# A nanobody against a sigma-70 region 4 protein

The target is an RNA polymerase sigma factor 70 region 4 type 2 domain-containing protein from Paenibacillus larvae: MEEQIRNDILHQAINQLKPKYRQIIIEFYFQEKPYKEIAQRLGLSQQALAQTLFRARKKLLHYFSKKWGRQTP

The binder starts as this nanobody (VHH): QVQLVETGGGLVQPGGSLRLSCTASGFNIRLYLITWYRQAPGKQRELVAVIFVLVGFINYTDSVRGRFTISRDNTKNMVYLQMNSLKPEDTAVYYCNVYGYGSWGQGTQVTVSS

Structure prediction before any mutation:
Amino acid sequence: MEEQIRNDILHQAINQLKPKYRQIIIEFYFQEKPYKEIAQRLGLSQQALAQTLFRARKKLLHYFSKKWGRQTP
Amino acid sequence: QVQLVETGGGLVQPGGSLRLSCTASGFNIRLYLITWYRQAPGKQRELVAVIFVLVGFINYTDSVRGRFTISRDNTKNMVYLQMNSLKPEDTAVYYCNVYGYGSWGQGTQVTVSS
């Protein structure tokens, strides 16, 4: 079971993702759902899901980096 | 359940190097923002370096940028801090932790003295 993240910067960055990116990040990395399960539910090939995950991580990095710069000394 | 144990501290001359290790158990380091902090005698604990493996984020406080390097070994669930060009002002107890987590380990002492 995934424990709730207490990191405010990470939580805020995840919440800025578009819903599909947020869902895929949570399901794959935090809930550890199988790749095939996620791809089947979304009607995607596994290759398309891999590309979507890559883009979702890049967006997460973008939001995280911006929030980190504002909130840390 | 969640534990981070710091090792690798010691006594070193100015200009020297040390590599600190942070061994994590009870959680996967790739999913969390892992930090190195330090605390010199009589001072507040200060952030030194941070790594978030999931997105490839790394950052440093200005006083160590270019001299310290944070990295990880996901298979060993470890985070490292390579400290080069050490100065007396780097003397402190160094701690690794999950950012925002309220429990601290014993830390590892780094002493830079001629």

The site is largely helical and nonpolar. The binder's CDR2 lies against target L10, Y29, L60, L61, F64, S65 and W68. CDR1 reaches target Y29, F64 and W68, while CDR3 meets N7, I9 and W68. Residues are numbered sequentially along each chain, without an antibody numbering scheme.

All structures and binding effects described here are computed, and none is measured. Each mutant changes the binder alone and is compared with the working design, the best so far.

## CDR2 and the helical face

The mutant F57->I/Y99->E is predicted to destabilize the complex. Binder F57 lies across target L61, F64, S65 and W68, and Y99 touches N7, I9 and W68. With both rings replaced, the calculation finds no reliable pose. Lost aromatic surface and a charge beside nonpolar groups are both plausible causes.

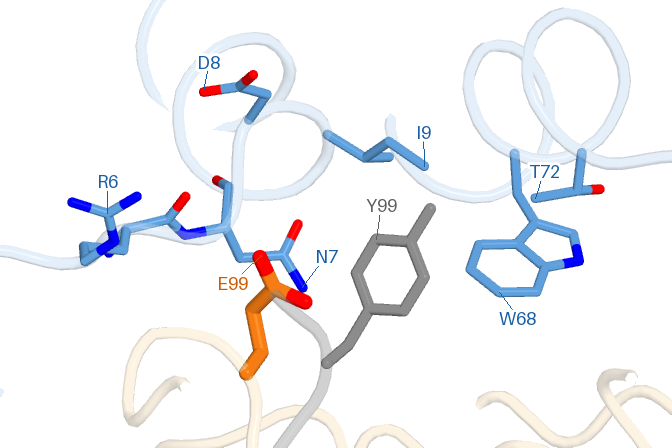
Y99->E, overlaid on the earlier pose near target N7, I9 and W68, with the old side chain gray, the new one orange and target residues blue. These views use one predicted model apiece and draw its polar contacts as dashes; only those that persist from model to model count as bonds in the text.

With L33->V/L54->M/V55->I, predicted affinity rises sharply. Binder M54 keeps the contact with target Y29 and extends to F30, while I55 adds target F64 to L60 and L61. V33 retains target F64 and W68, though binder N59 eases away from W68. A flexible methionine and an extra carbon at 55 probably fill the surface better, but their shares cannot be separated. This becomes the working design.

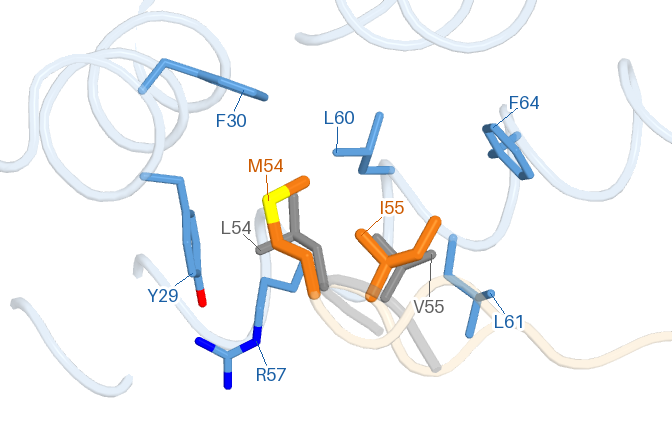
V55->I and L54->M with target Y29, F30, L60, L61 and F64.

R30->F/F52->T/I55->L is strongly disfavored by the calculation. The phenylalanine at binder 30 finds no steady partner, and T52 keeps target F64 but loses L10, which L55 picks up. Other contacts appear, while binder V33 leaves target W68 and binder F57 leaves S65. A hydroxyl at 52 may suit these oily surroundings poorly.

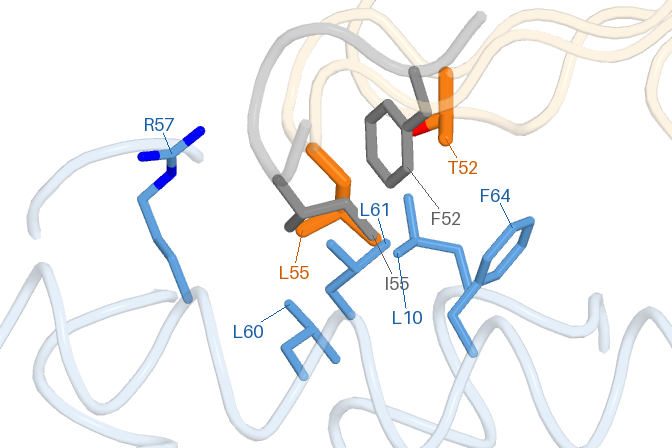
I55->L and F52->T with target L10, L60, L61 and F64.

Predicted affinity falls steeply for M54->L/Y101->P. Leucine at 54 again reaches target Y29 but misses F30, which suggests that methionine's reach matters. Proline may also reshape CDR3: it only grazes target E3, and binder Y99 trades target I9 for R6.

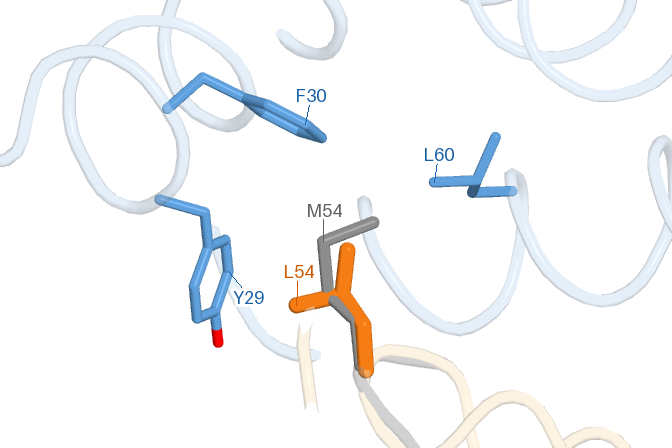
M54->L beside target Y29, F30 and L60.

V33->A/F52->R/G56->P is predicted to be highly deleterious, and no dependable pose emerges. Arginine brings charge to a position facing target L10 and F64, and alanine offers less surface to F64 and W68. Proline also restricts the backbone where glycine skirted target L61. Any of these could be responsible.

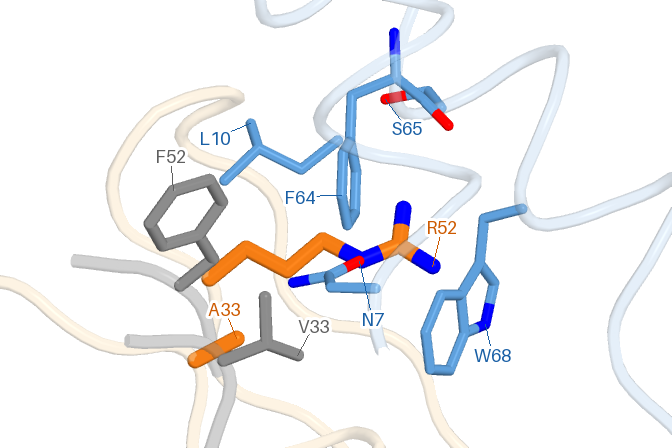
F52->R and V33->A, overlaid on the earlier pose near target L10, F64 and W68.

## CDR1, CDR3 and the edges of the site

The calculation strongly disfavors M54->A/Y99->R and cannot place it with confidence. Alanine is probably too short to span target Y29 and F30. Arginine replaces the ring that lay against target I9, W68 and T72, and may be repelled by nearby target R6.

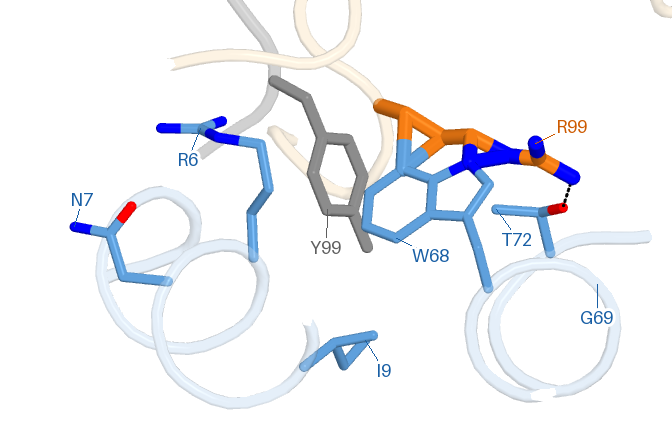
Y99->R among target R6, I9, W68 and T72.

For L31->G/G56->D, predicted affinity is lower. Binder D56 forms a salt bridge with target R57, and binder R30 gains a hydrogen bond to the backbone of target F28. However, G31 gives up leucine's contact with target Y29 and only brushes L10 and F30, while binder V33 loses W68. The polar gains apparently do not repay the lost nonpolar contact or the altered loop flexibility.

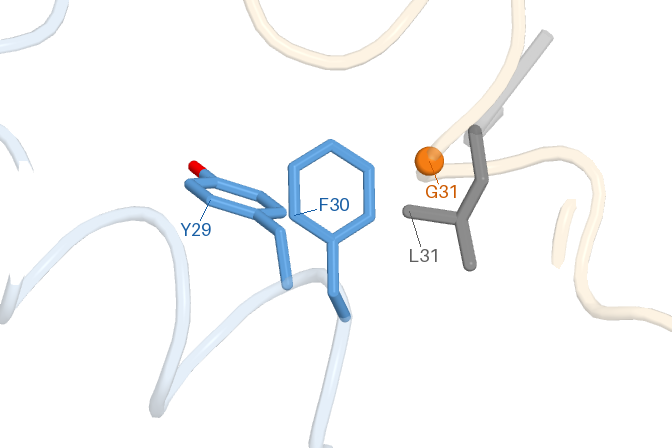
L31->G next to target Y29 and F30.

R30->M/Y99->W is predicted to be deleterious. Binder M30 rests on target Y29, which arginine only grazed, but W99 meets target N7 in place of I9, W68 and T72. The larger ring seems unable to take tyrosine's seat.

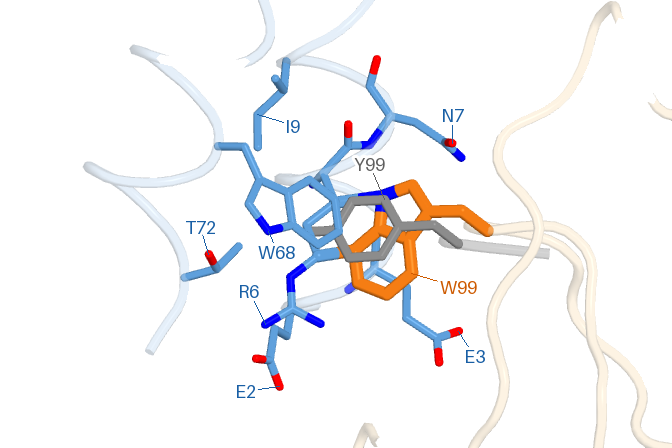
Y99->W with target N7, I9, W68 and T72.

I55->T/G100->S/Y101->V is predicted to destabilize the complex severely, leaving its arrangement uncertain. Binder G100 and Y101 had little contact to lose, whereas I55 sat against target L60, L61 and F64. A smaller, polar threonine there is the likeliest cause, although CDR3 may also change shape.

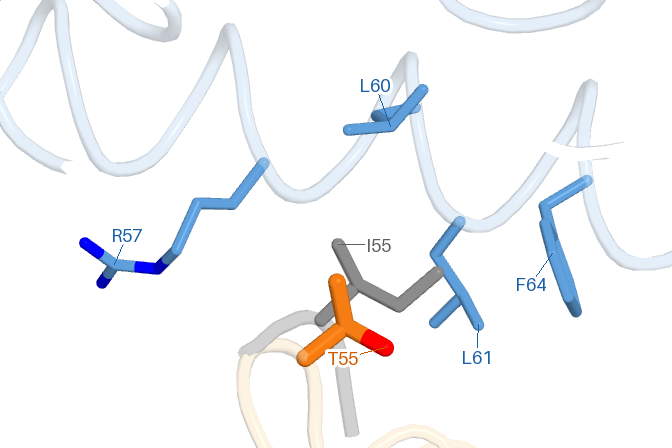
I55->T, overlaid on the earlier pose beside target R57, L60, L61 and F64.

## The surface around target F64

Predicted affinity drops greatly with R30->L/F57->D/N59->K, which yields no credible pose. Binder R30 and N59 only skimmed target Y29 and W68, respectively. The more probable culprit is aspartate, which is costly to strip of water and cannot cover target L61, F64 and W68 as phenylalanine does.

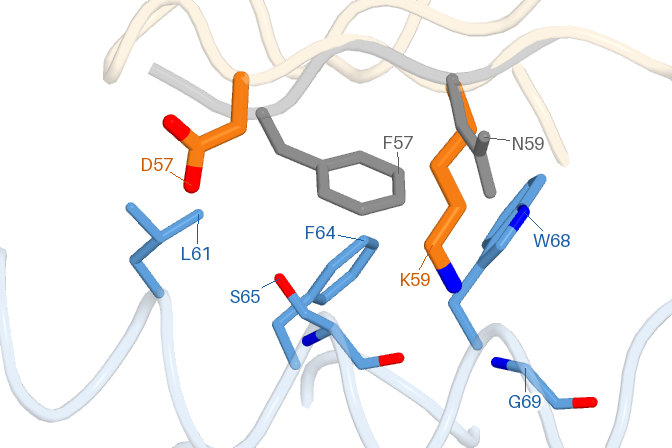
F57->D and N59->K, overlaid on the earlier pose near target L61, F64, S65 and W68.

F52->Y/F57->L is heavily disfavored by the calculation. Both changes look conservative, yet no reliable pose remains. Tyrosine may press a hydroxyl against target L10 and F64, while leucine lacks the flat face that binder F57 presents to the helix.

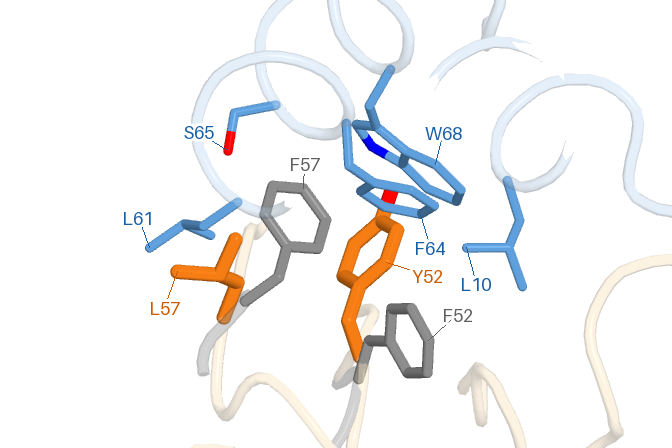
F57->L and F52->Y, overlaid on the earlier pose near target L10, L61, F64 and W68.

F52->V/G100->Q is predicted to be beneficial. Valine keeps both target L10 and F64, so that contact needs no ring. Binder Q100 lightly touches target D8, I9 and Q71, where glycine grazed R6. Binder R30 settles against target Y29 and binder L31 gains target F30, although V33 loses W68. The smaller residue at 52 may let CDR1 sit closer, but neither change is tested alone. Both enter the working design.

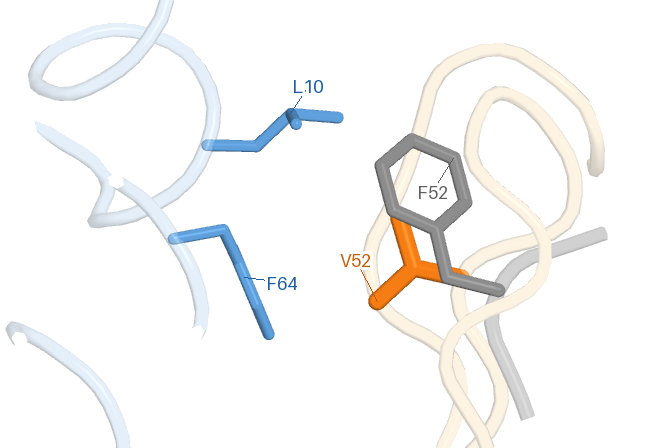
F52->V with target L10 and F64.

With M54->W/F57->L, predicted affinity is much lower and the binding mode is unresolved. Rigid tryptophan may not fit where methionine lies along target Y29 and F30, and leucine again removes the ring beside target F64 and W68.

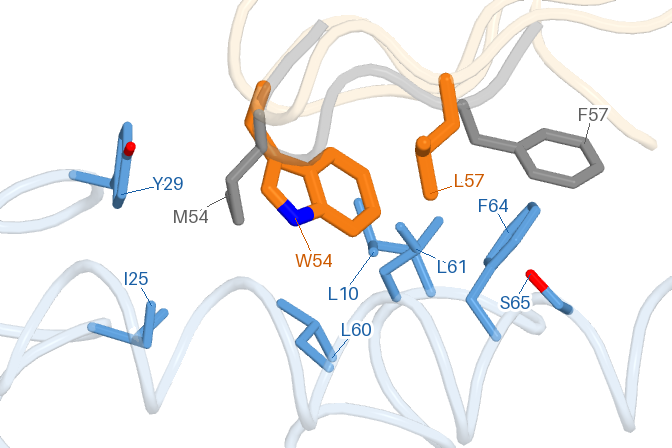
M54->W and F57->L, overlaid on the earlier pose near target I25, Y29, L61 and F64.

A large fall in predicted affinity follows I55->N/F57->I, and the model settles on no clear pose. Both original binder residues touch target L61 and F64. An amide at one position and a smaller side chain at the other probably leave this shared patch poorly covered.

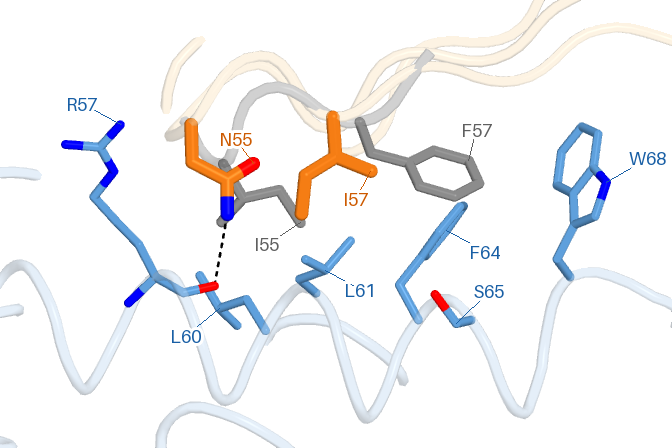
F57->I and I55->N with target L60, L61, F64 and W68.

M54->R/F57->N/V98->M is predicted to destabilize the complex greatly, with no trustworthy placement. Binder V98 had no steady target contact, so its role is unclear. The other changes put charged or polar groups against target Y29 and F30 and against L61, F64 and W68, probably a poor exchange for nonpolar contact.

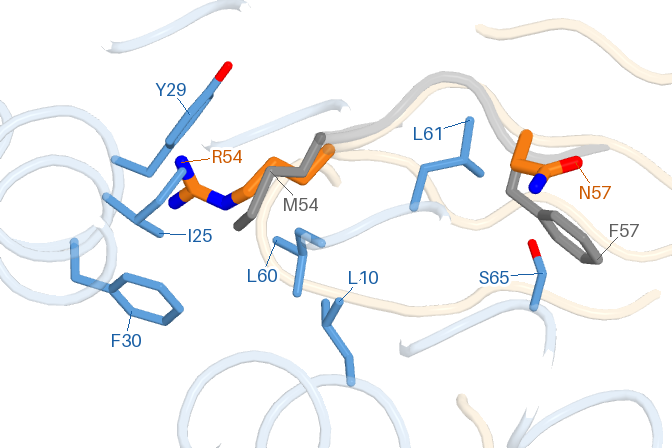
M54->R and F57->N, overlaid on the earlier pose near target Y29, F30, L61 and S65.

The calculation disfavors F27->Y/F57->S. The complex keeps a defined pose, but binder S57 only brushes target L61 and F64 and loses S65 and W68. Binder Y27 now reaches target M1, and hydrogen bonds form from the backbone of binder M54 to target Y29 and from Q100 to the backbone of target I9. These gains seem insufficient to replace the ring.

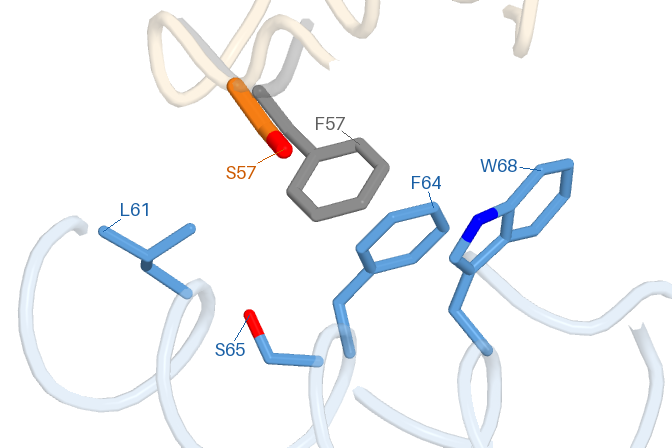
F57->S beside target L61, F64, S65 and W68.

V50->R/F57->V is predicted to be severely deleterious and gives no convincing pose. Both original residues rest against target W68. Arginine can stack on tryptophan, but here it may be too bulky or too buried, and valine at 57 covers less of the helix.

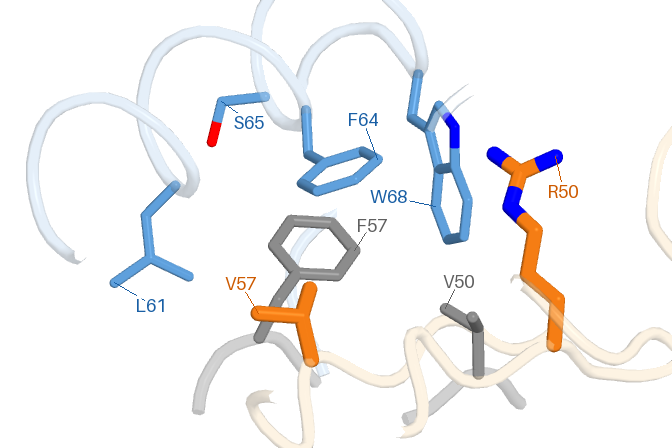
F57->V and V50->R with target L61, F64, S65 and W68.

## Where CDR1 and CDR2 meet the target

Predicted affinity is far lower for R30->P/V52->I/M54->L, whose position on the target is uncertain. Proline removes the side chain that lay on target Y29 and constrains CDR1, while leucine at 54 has previously missed target F30. Size alone hardly explains a cost for isoleucine beside target L10 and F64, since phenylalanine fitted there earlier.

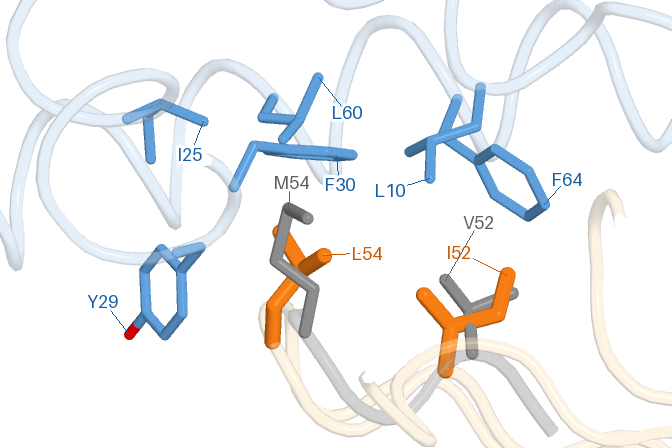
M54->L and V52->I near target L10, Y29, F30 and F64.

F27->W/V53->P is predicted to stabilize the complex. Neither position makes steady target contact before or after, so direct contacts do not explain the gain. Elsewhere, the backbone of binder L31 forms a hydrogen bond to target R6, binder Y32 moves from target I5 to R6, and Q100 sits more firmly against target D8. The changes may act by shaping the loops, and both are kept.

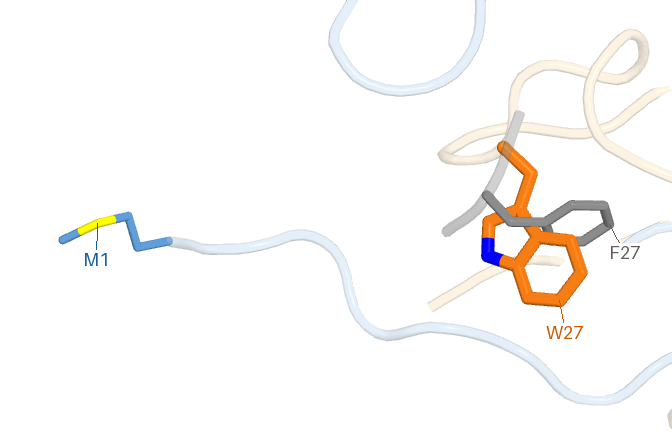
F27->W with target M1.

## The complex as a whole

That mutant is the best design overall, with a confidently modelled interface and a predicted affinity far above that of the start. It carries F27->W/L33->V/F52->V/V53->P/L54->M/V55->I/G100->Q.

Its sequence is: QVQLVETGGGLVQPGGSLRLSCTASGWNIRLYVITWYRQAPGKQRELVAVIVPMIGFINYTDSVRGRFTISRDNTKNMVYLQMNSLKPEDTAVYYCNVYQYGSWGQGTQVTVSS

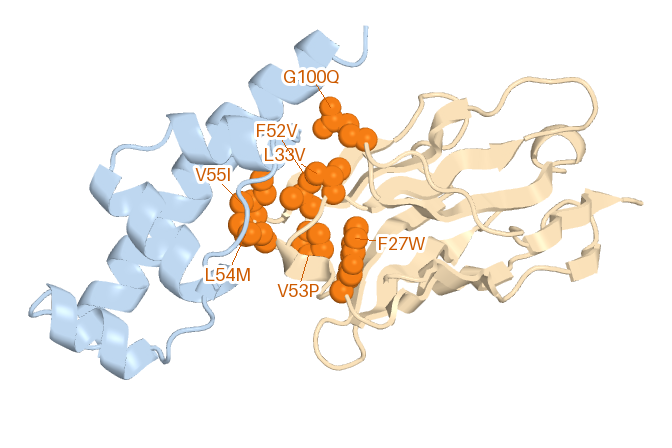
The final complex, with the target pale blue, the binder pale orange and side chains that differ from the start as orange spheres.

## What the target wants from a binder

The predictions favor a nonpolar center supplied mainly by CDR2. Binder 57 suits phenylalanine, spread across target L61, F64, S65 and W68. Every mutant replacing it is disfavored, though always in company with other changes. Position 55 suits isoleucine against target R57, L60, L61 and F64, and position 54 suits methionine spanning target Y29 and F30. At 52, a compact valine suffices for target L10 and F64.

Around this center, the favored design uses binder R30 and L31 to cover target Y29, V33 to meet F64, and L47, V50 and Y99 to flank W68. Tyrosine at 99 also reaches target I9. Hydrogen bonds lie at the edge: from the backbone of binder L31 to target R6, from Q100 to the backbone of I9, and from Y101 to R6 and D8. Binder W27 and P53 may support the loops indirectly.

The predictions argue against charged or polar side chains at binder 50, 52, 54, 55 and 57, against losing the ring at 57, and against glutamate, arginine or tryptophan at 99. They also caution against trading nonpolar contact for a peripheral salt bridge or hydrogen bond. Because every mutant combines changes, these preferences are inferences from the pattern as a whole.